Side-chain substitutions in a nanobody designed against an N-acetyltransferase

The target was an N-acetyltransferase sequence from Hyphomicrobiales: MNITHEEQPAGGRYIVDIDGHVAEMTYTRKSPELISIDHTGVPDALRGKGIAQALAEFAVKQARSGGWKIIPRCSFFQAQVERHPDWQDIVSR

The starting binder was a nanobody of 117 residues: QWQLVESGGGLVQAGGSLRLSCTASGFTVSNYRMGWYRQTAGNEREWVAFILRSGLTLYADSVKGRFTISRDNAKNTVYLQMNSLKPEDTAVYYCAAANPGKSSLSWGQGTPVTVSS

Backbone model:
């Protein structure tokens, strides 16, 4: 699964594009040390493929390699955090 | 093992410019989130400018449009170009590098900057 990253100073998104169908996870950058994940969107054509979970795992990987924490504002990401005790080191309230 | 050495601080008149340098040893600057903090009397250390691993630059609102962070990978050095300096920019400026996967920072010794009116 190929995930791309649109990155700007104020925020960005993690993207999966399959045959023109675009799934995304969007975030706002609060500081060099903090982002909030605000929205996850998977179009109907891409449902049932584990794409939203792959985007969440990618966001956690990016936070670890970049050295920042995540505020989980998106309901999907909040649920993923609850299911992953090993993510607590990079989660902010 | 990891060392960050700042230079370029000093006394400058308001409206002037300074360029700070931070030379790293023990690691490659492009592999880590790096930037500058400053600290005034009163024990507030605040972030000023950062360059991410991707090369994206971030600035605190108080310095946007006046300060520019850059990276020279051949010299393993990060720069802070400070233009249109104001007396409120007076501080000790610290170079910092973020350790991946940890909340800790590696710090330089600091370089004092004094901006006189």
């Amino acid at each position: 699964m190929n995930i791309t990253h649109e990155e700007q100073p104020a925020g960005g998104r993690y993207i999966v594009d399959i045959d023109g169908h675009v799934a995304e996870m969007t975030y706002t950058r609060k500081s060099p040390e903090l982002i909030s994940i605000d929205h996850t969107g998977v179009p109907d054509a891409l449902r049932g493929k584990g794409i939203a979970q792959a985007l969440a795992e990618f966001a956690v990987k990016q936070a670890r390699s970049g050295g920042w924490k995540i505020i989980p504002r998106c309901s999907f990401f909040q649920a993923q955090v609850e299911r992953h005790p090993d993510w607590q080191d990079i989660v902010s309230r | 093992q990891w060392q960050l050495v700042e230079s370029g601080g000093g006394l400058v008149q308001a409206g002037g410019s300074l360029r700070l340098s931070c030379t790293a040893s023990g690691f490659t600057v492009s592999n880590y989130r790096m930037g500058w903090y400053r600290q005034t009397a009163g024990n507030e250390r605040e972030w000023v400018a950062f360059i991410l691993r991707s090369g994206l630059t971030l600035y605190a609102d108080s310095v946007k449009g006046r300060f520019t962070i850059s990276r020279d990978n051949a010299k393993n050095t990060v720069y802070l170009q400070m233009n249109s300096l104001k007396p409120e920019d007076t501080a000790v400026y610290y170079c910092a590098a973020a350790n991946p996967g940890k909340s800790s920072l590696s710090w330089g010794q600091g370089t004092p900057v004094t901006v006189s009116s």

The site included the target's strand residues Glu7, Gln8, Arg29 to Ser31 and Lys69, its loop residues Pro9, Pro32, Glu33 and Gly67, and a helical stretch from Arg64 to Gly66. Residues are numbered sequentially along each chain, without an antibody numbering scheme. All structures and binding effects described here were computed rather than measured.

The first step put tyrosine in place of the binder's Leu58, in CDR2, and gave a far worse predicted binder. Leucine had rested against the target's Pro9, Arg29 and Pro32, whereas the tyrosine variant could not be placed reliably on the target. A surface bounded by proline rings probably suited the compact, branched shape of leucine.

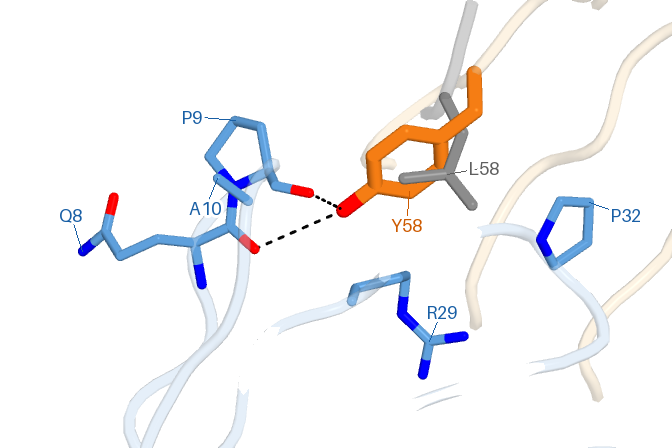
Tyrosine (orange) in place of the binder's Leu58 (gray), with target residues in blue, including Pro9, Arg29 and Pro32. Only one of the repeated predictions is pictured each time, with dashes for its possible hydrogen bonds; the description keeps to bonds found in a majority of the models.

With histidine in place of Pro100, in CDR3, the binder ended up much weaker in the prediction. Proline had only grazed the target's Arg64 and Ser65, and no dependable complex emerged without it. Such light contact did not explain the loss, although proline's rigid ring may have helped shape the loop.

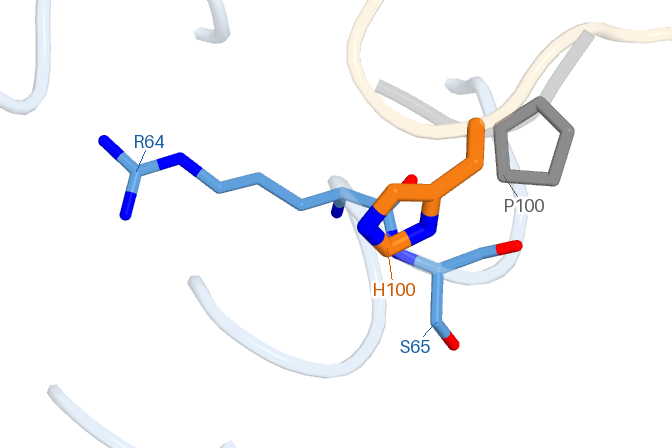
Histidine in place of Pro100, with the target's Arg64 and Ser65.

For phenylalanine in place of Leu52, in CDR2, computed binding deteriorated. Leucine had lain just within reach of the target's Glu7 and Arg29. The variant's position on the target was uncertain, so crowding by the larger ring was only a possible explanation.

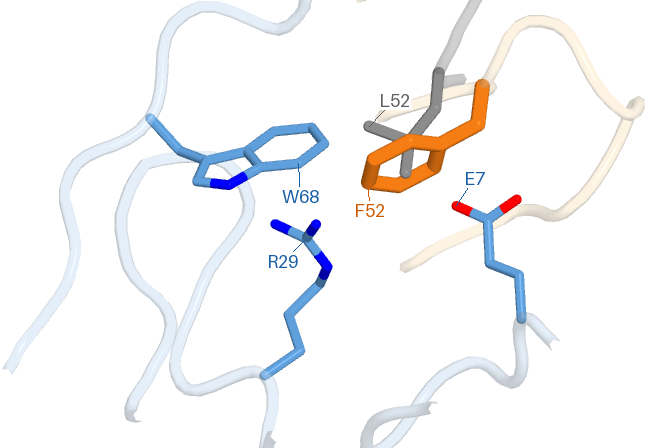
Phenylalanine in place of Leu52, with the target's Glu7, Arg29 and Trp68.

Leucine in place of Phe50, in CDR2, weakened predicted binding. The phenyl ring had lain against the target's Pro32, and the variant had no well-defined binding arrangement. Aromatic faces pair favorably with proline rings, an interaction that leucine presumably could not reproduce.

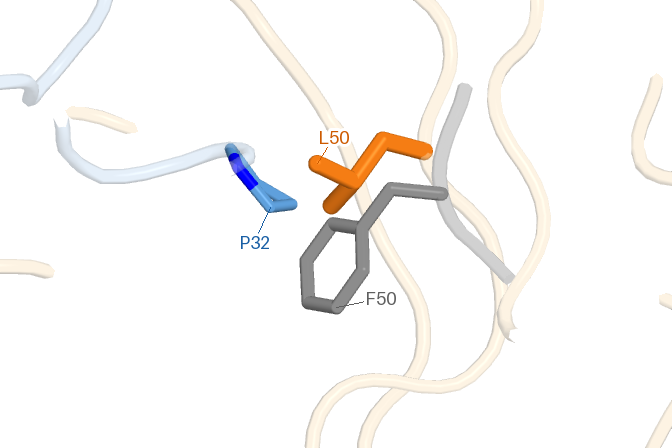
Leucine in place of Phe50, with the target's Pro32.

As a result of putting tryptophan in place of Leu58, much of the predicted affinity was lost. Leucine's fit against the target's Pro9, Arg29 and Pro32 gave way to an unreliable model. Since tryptophan also offers ample nonpolar surface, shape appeared to matter more here than hydrophobicity alone.

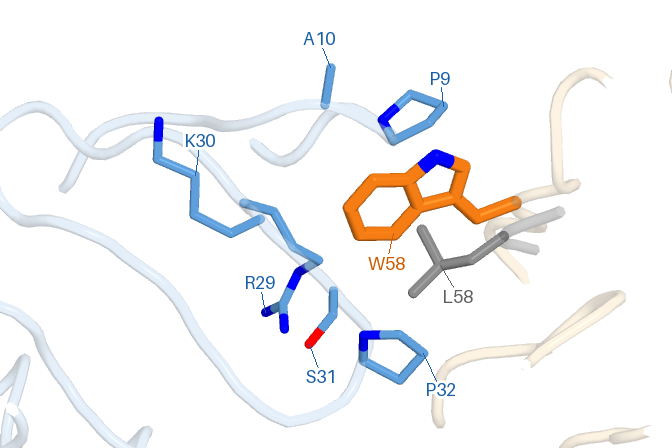
Tryptophan in place of Leu58, with target residues including Pro9, Arg29 and Pro32.

Tyrosine in place of Leu52 was predicted to make the nanobody bind far worse. Leucine had brushed the target's Glu7 and Arg29, but no contacts could be assigned with confidence to tyrosine. It fared worse than phenylalanine, perhaps because its hydroxyl added length and a need for a hydrogen-bond partner.

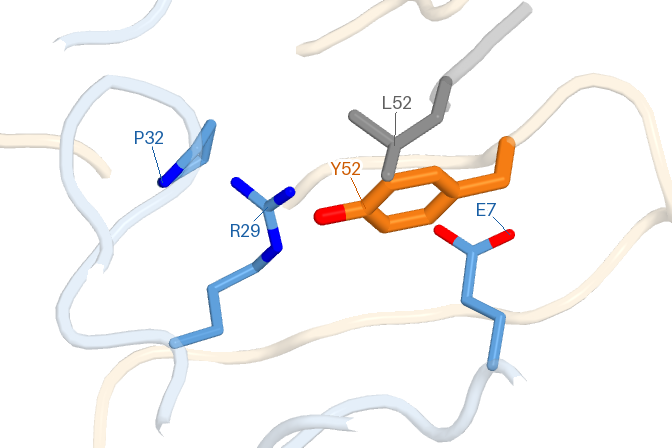
Tyrosine in place of Leu52, with the target's Glu7, Arg29 and Pro32.

Histidine in place of Tyr32, in CDR1, gave a better predicted binder. Neither residue kept a steady contact with the target, but the binder's Arg53, in CDR2, now settled against the target's Ser65. The benefit may therefore have been indirect, arising from an adjustment of neighboring loops. His32 was carried forward in the best design so far.

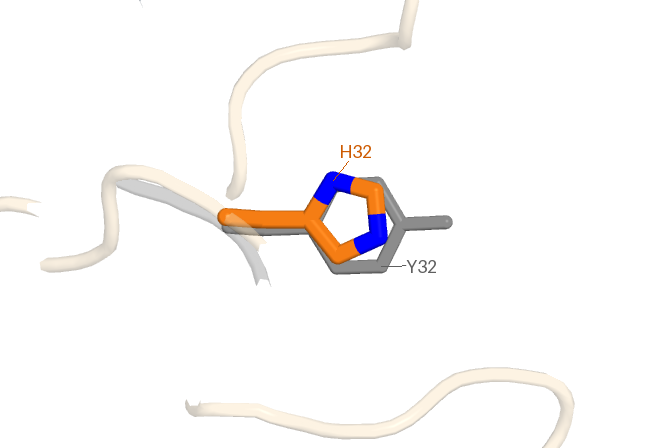
Histidine in place of Tyr32, with no target residue near enough to be drawn.

With isoleucine in place of Ser54, in CDR2, the binder was predicted to end up much weaker than the best design so far. Serine had formed a hydrogen bond with the target's Glu7, and the variant yielded no trustworthy complex. Exchanging a small hydroxyl-bearing side chain for a bulky hydrocarbon probably left the carboxylate crowded and without its partner.

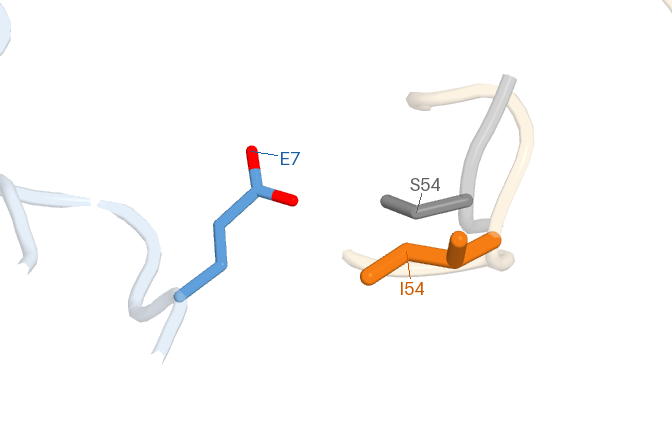
Isoleucine in place of Ser54, with the target's Glu7.

For tyrosine in place of Phe50, modelled binding deteriorated sharply. Phenylalanine had covered the target's Pro32, whereas the variant's placement was unresolved. An aromatic ring alone was apparently insufficient, and the added hydroxyl may have been hard to accommodate near the target's Pro32 and Glu33.

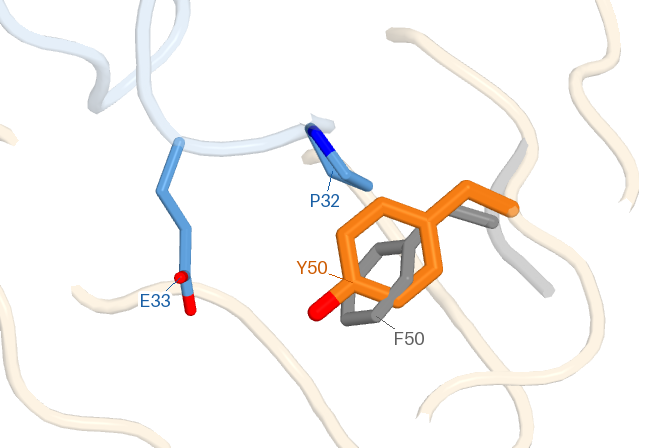
Tyrosine in place of Phe50, with the target's Pro32 and Glu33.

Glutamine in place of Leu56, in CDR2, greatly weakened computed binding. Leucine had lain along the target's Glu7, Gln8 and Pro9, and no convincing arrangement was found with glutamine. Even polar residues expose nonpolar carbon atoms, and this stretch seemed to suit leucine's shape and character better than a flexible amide.

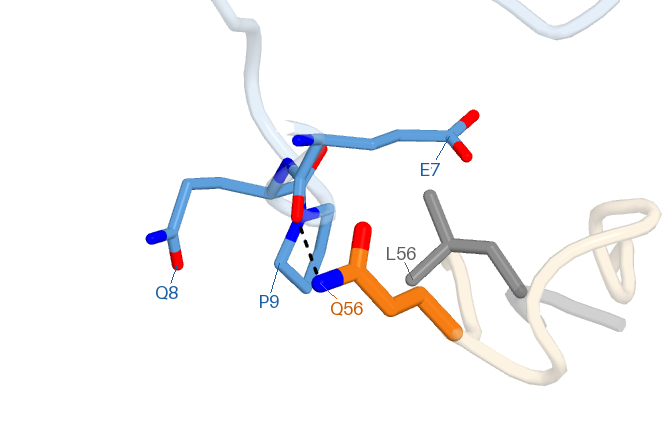
Glutamine in place of Leu56, with the target's Glu7, Gln8 and Pro9.

Putting glycine in place of Ser103, in CDR3, resulted in a loss of predicted affinity. Serine had leaned against the target's Lys69, which glycine scarcely reached, and the binder's Arg53 no longer nestled against the target's Ser65. Removing the side chain may have both reduced the contact surface and loosened the loop.

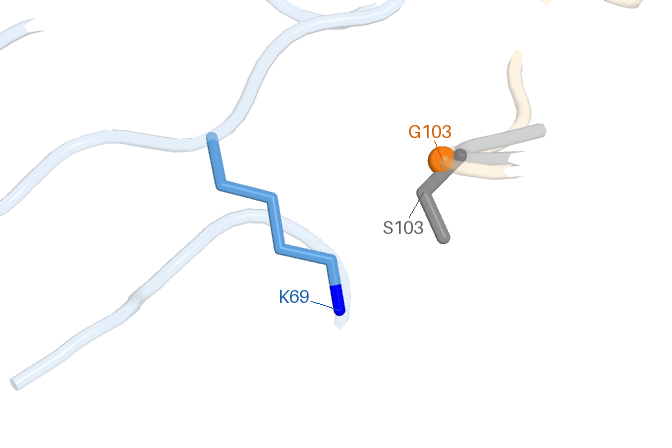
Glycine in place of Ser103, with the target's Lys69.

Asparagine in place of Ser54 made the nanobody bind far worse in the calculation. Serine's hydrogen bond to the target's Glu7 had no reliable counterpart, because the whole complex became uncertain. Asparagine can also donate hydrogen bonds, which suggested that the donor's size and reach mattered as well as its polarity.

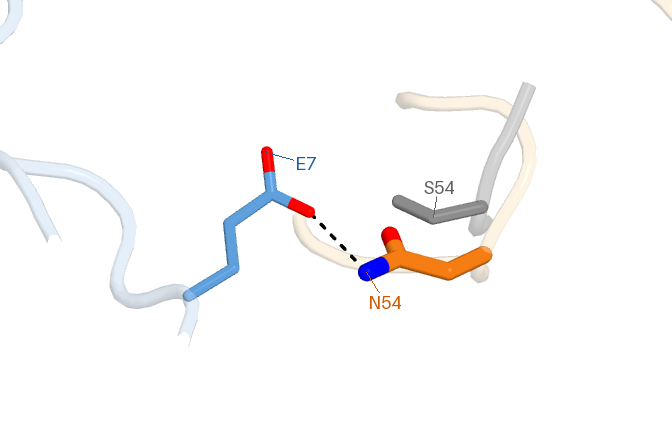
Asparagine in place of Ser54, with the target's Glu7.

Leucine in place of Thr57, in CDR2, produced a better predicted binder. Both side chains made only glancing contact with the target's Pro9, so the contacts did not account for the gain. Leu57 joined His32 in the best design so far.

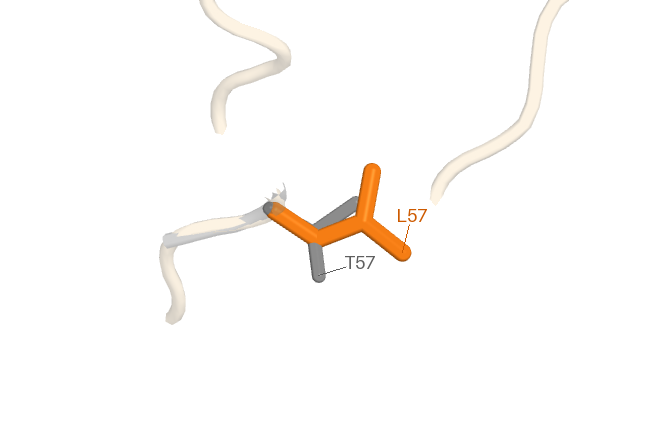
Leucine in place of Thr57, with no target residue close enough to be shown.

With phenylalanine in place of Leu52, now in the design carrying His32 and Leu57, the binder ended up weaker in the prediction. Leucine had only skimmed the target's Glu7, Arg29 and Trp68, while the ring pressed against its Arg29, Pro32 and Trp68. However, the binder's Arg53 lost its packing and backbone hydrogen bond with the target's Ser65, and the binder's Leu58 lost its packing against the target's Arg29. The ring apparently made its contacts at the expense of others.

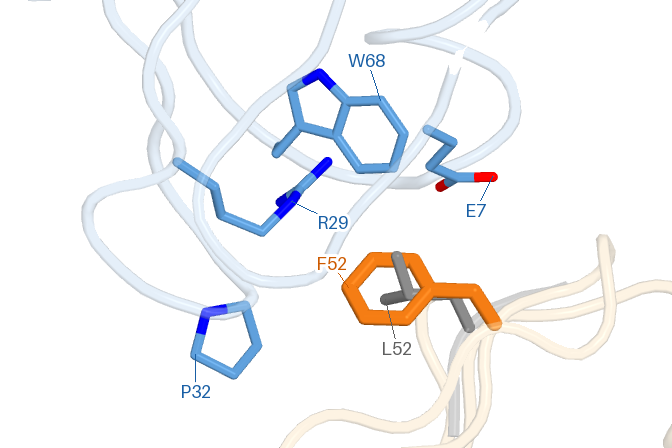
Phenylalanine in place of Leu52, with the target's Glu7, Arg29, Pro32 and Trp68.

For isoleucine in place of Leu56, predicted binding deteriorated. Both isomers lay against the target's Glu7, Gln8 and Pro9, so no missing partner explained the difference. Moving the branch point closer to the backbone may have made the fit less snug.

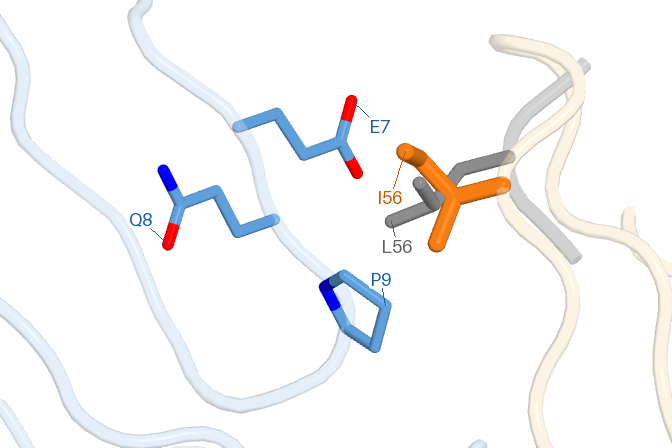
Isoleucine in place of Leu56, with the target's Glu7, Gln8 and Pro9.

Leucine in place of Phe50, revisited in the best design so far, greatly weakened modelled binding. Leucine still met the target's Pro32, and the binder's Arg33, in CDR1, gained a salt bridge with the target's Glu33. Yet the binder's Arg33 and Arg53 lost their respective hydrogen bonds to the target backbone at Gly66 and Ser65, and the binder's Ser103 drew back from the target's Lys69. The smaller side chain seemed to shift the interface at a cost that the salt bridge did not repay.

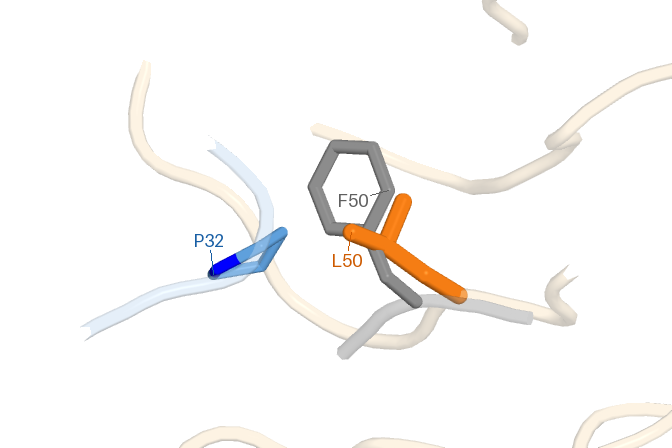
Leucine in place of Phe50, beside the target's Pro32.

As a result of putting proline in place of Leu58, computed affinity fell steeply. Leucine had spanned the target's Pro9, Arg29 and Pro32, while the proline variant found no secure position. Proline is shorter and constrains the backbone, so this step, together with the aromatic replacements, suggested a close requirement for leucine's shape.

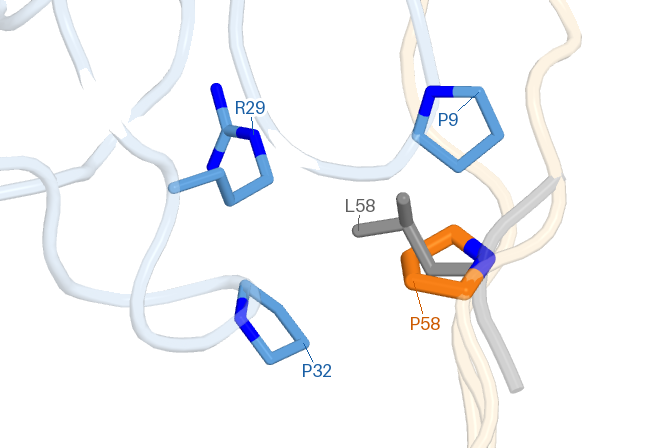
Proline in place of Leu58, with the target's Pro9, Arg29 and Pro32.

Lysine in place of Ser54 was predicted to make the nanobody bind far worse. A salt bridge could in principle have replaced serine's hydrogen bond to the target's Glu7, but no credible complex emerged. Nonpolar, polar and charged replacements had all fared badly, and all were larger than serine, which pointed to limited room.

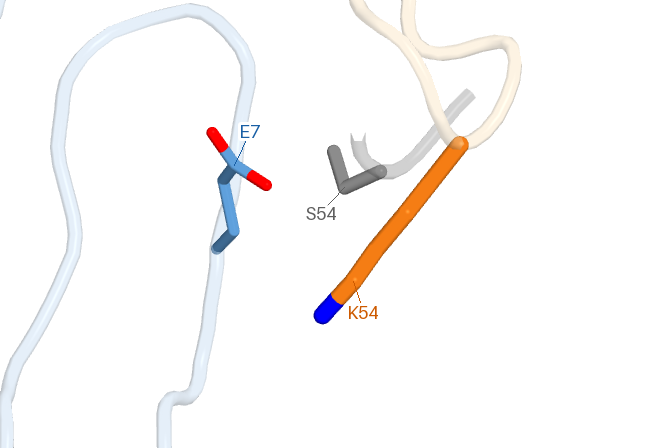
Lysine in place of Ser54, with the target's Glu7.

Glycine in place of Ala98, in CDR3, gave a better predicted binder. Alanine had lightly touched the target's Gly66 and Gly67, whereas glycine made no persistent contact. The binder's Arg33 moved against the target's Gly67, giving up its packing with Pro32 and its hydrogen bonds to the target backbone at Pro32 and Gly66. Meanwhile the binder's Leu52 closed onto the target's Pro32. Removing a methyl group may have allowed this repacking, and the substitution was kept.

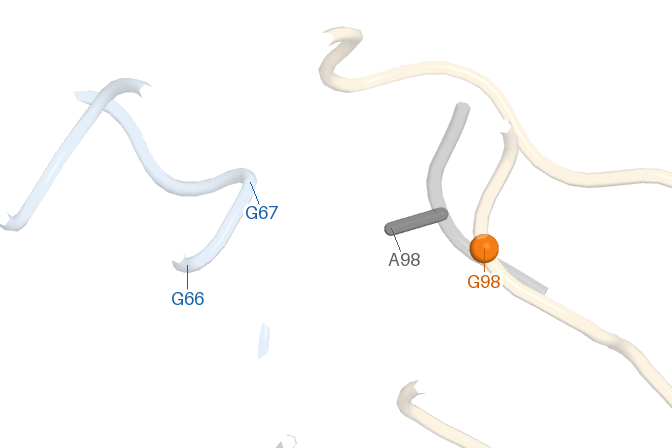
Glycine in place of Ala98, with the target's Gly66 and Gly67.

The best design overall combined His32, Leu57 and Gly98. Its interface was modelled with confidence, and it was predicted to bind far better than the starting nanobody.

Its sequence was: QWQLVESGGGLVQAGGSLRLSCTASGFTVSNHRMGWYRQTAGNEREWVAFILRSGLLLYADSVKGRFTISRDNAKNTVYLQMNSLKPEDTAVYYCAAGNPGKSSLSWGQGTPVTVSS

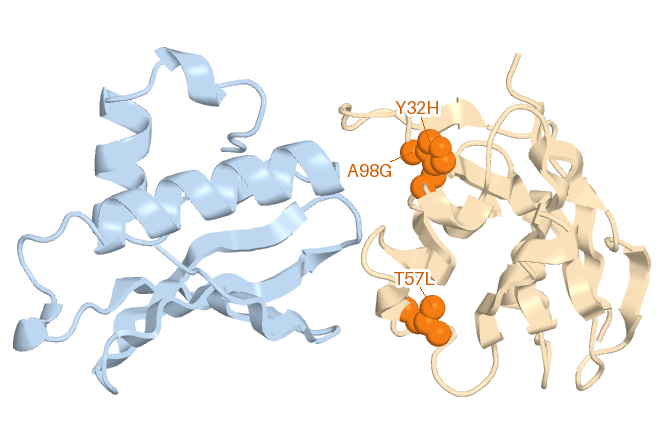
The whole final complex, with the target in pale blue, the binder in pale orange and the substituted positions 32, 57 and 98 as orange spheres.

Against this target, the predictions favored a closely fitted nonpolar surface around the target's Pro9 and Pro32, flanked by hydrogen bonds to its glutamates. The binder's Trp47, Phe50, Leu52 and Leu58 gathered around the target's Pro32, with Leu58 also reaching Pro9 and Arg29, while the binder's Leu56 covered the target's Glu7 to Pro9. The binder's Ser54 and Tyr37 supplied hydrogen bonds to the target's Glu7 and Glu33, respectively, and its Arg33 lay against the target's Gly67. Arg33 and the framework residues Tyr37 and Trp47 were never varied, so their importance was inferred from contacts alone.

Among the side chains compared, the predictions preferred phenylalanine at binder position 50, leucine at 52, 56 and 58, and the small hydroxyl-bearing serine at 54, along with Pro100 and Ser103 in CDR3. They disfavored aromatic rings at 52 and 58, proline at 58, larger residues at 54, and even conservative exchanges at 50 and 56. The favored design kept those central side chains and paired them with histidine at 32, leucine at 57 and glycine at 98, all positions with little or no direct contact with the target.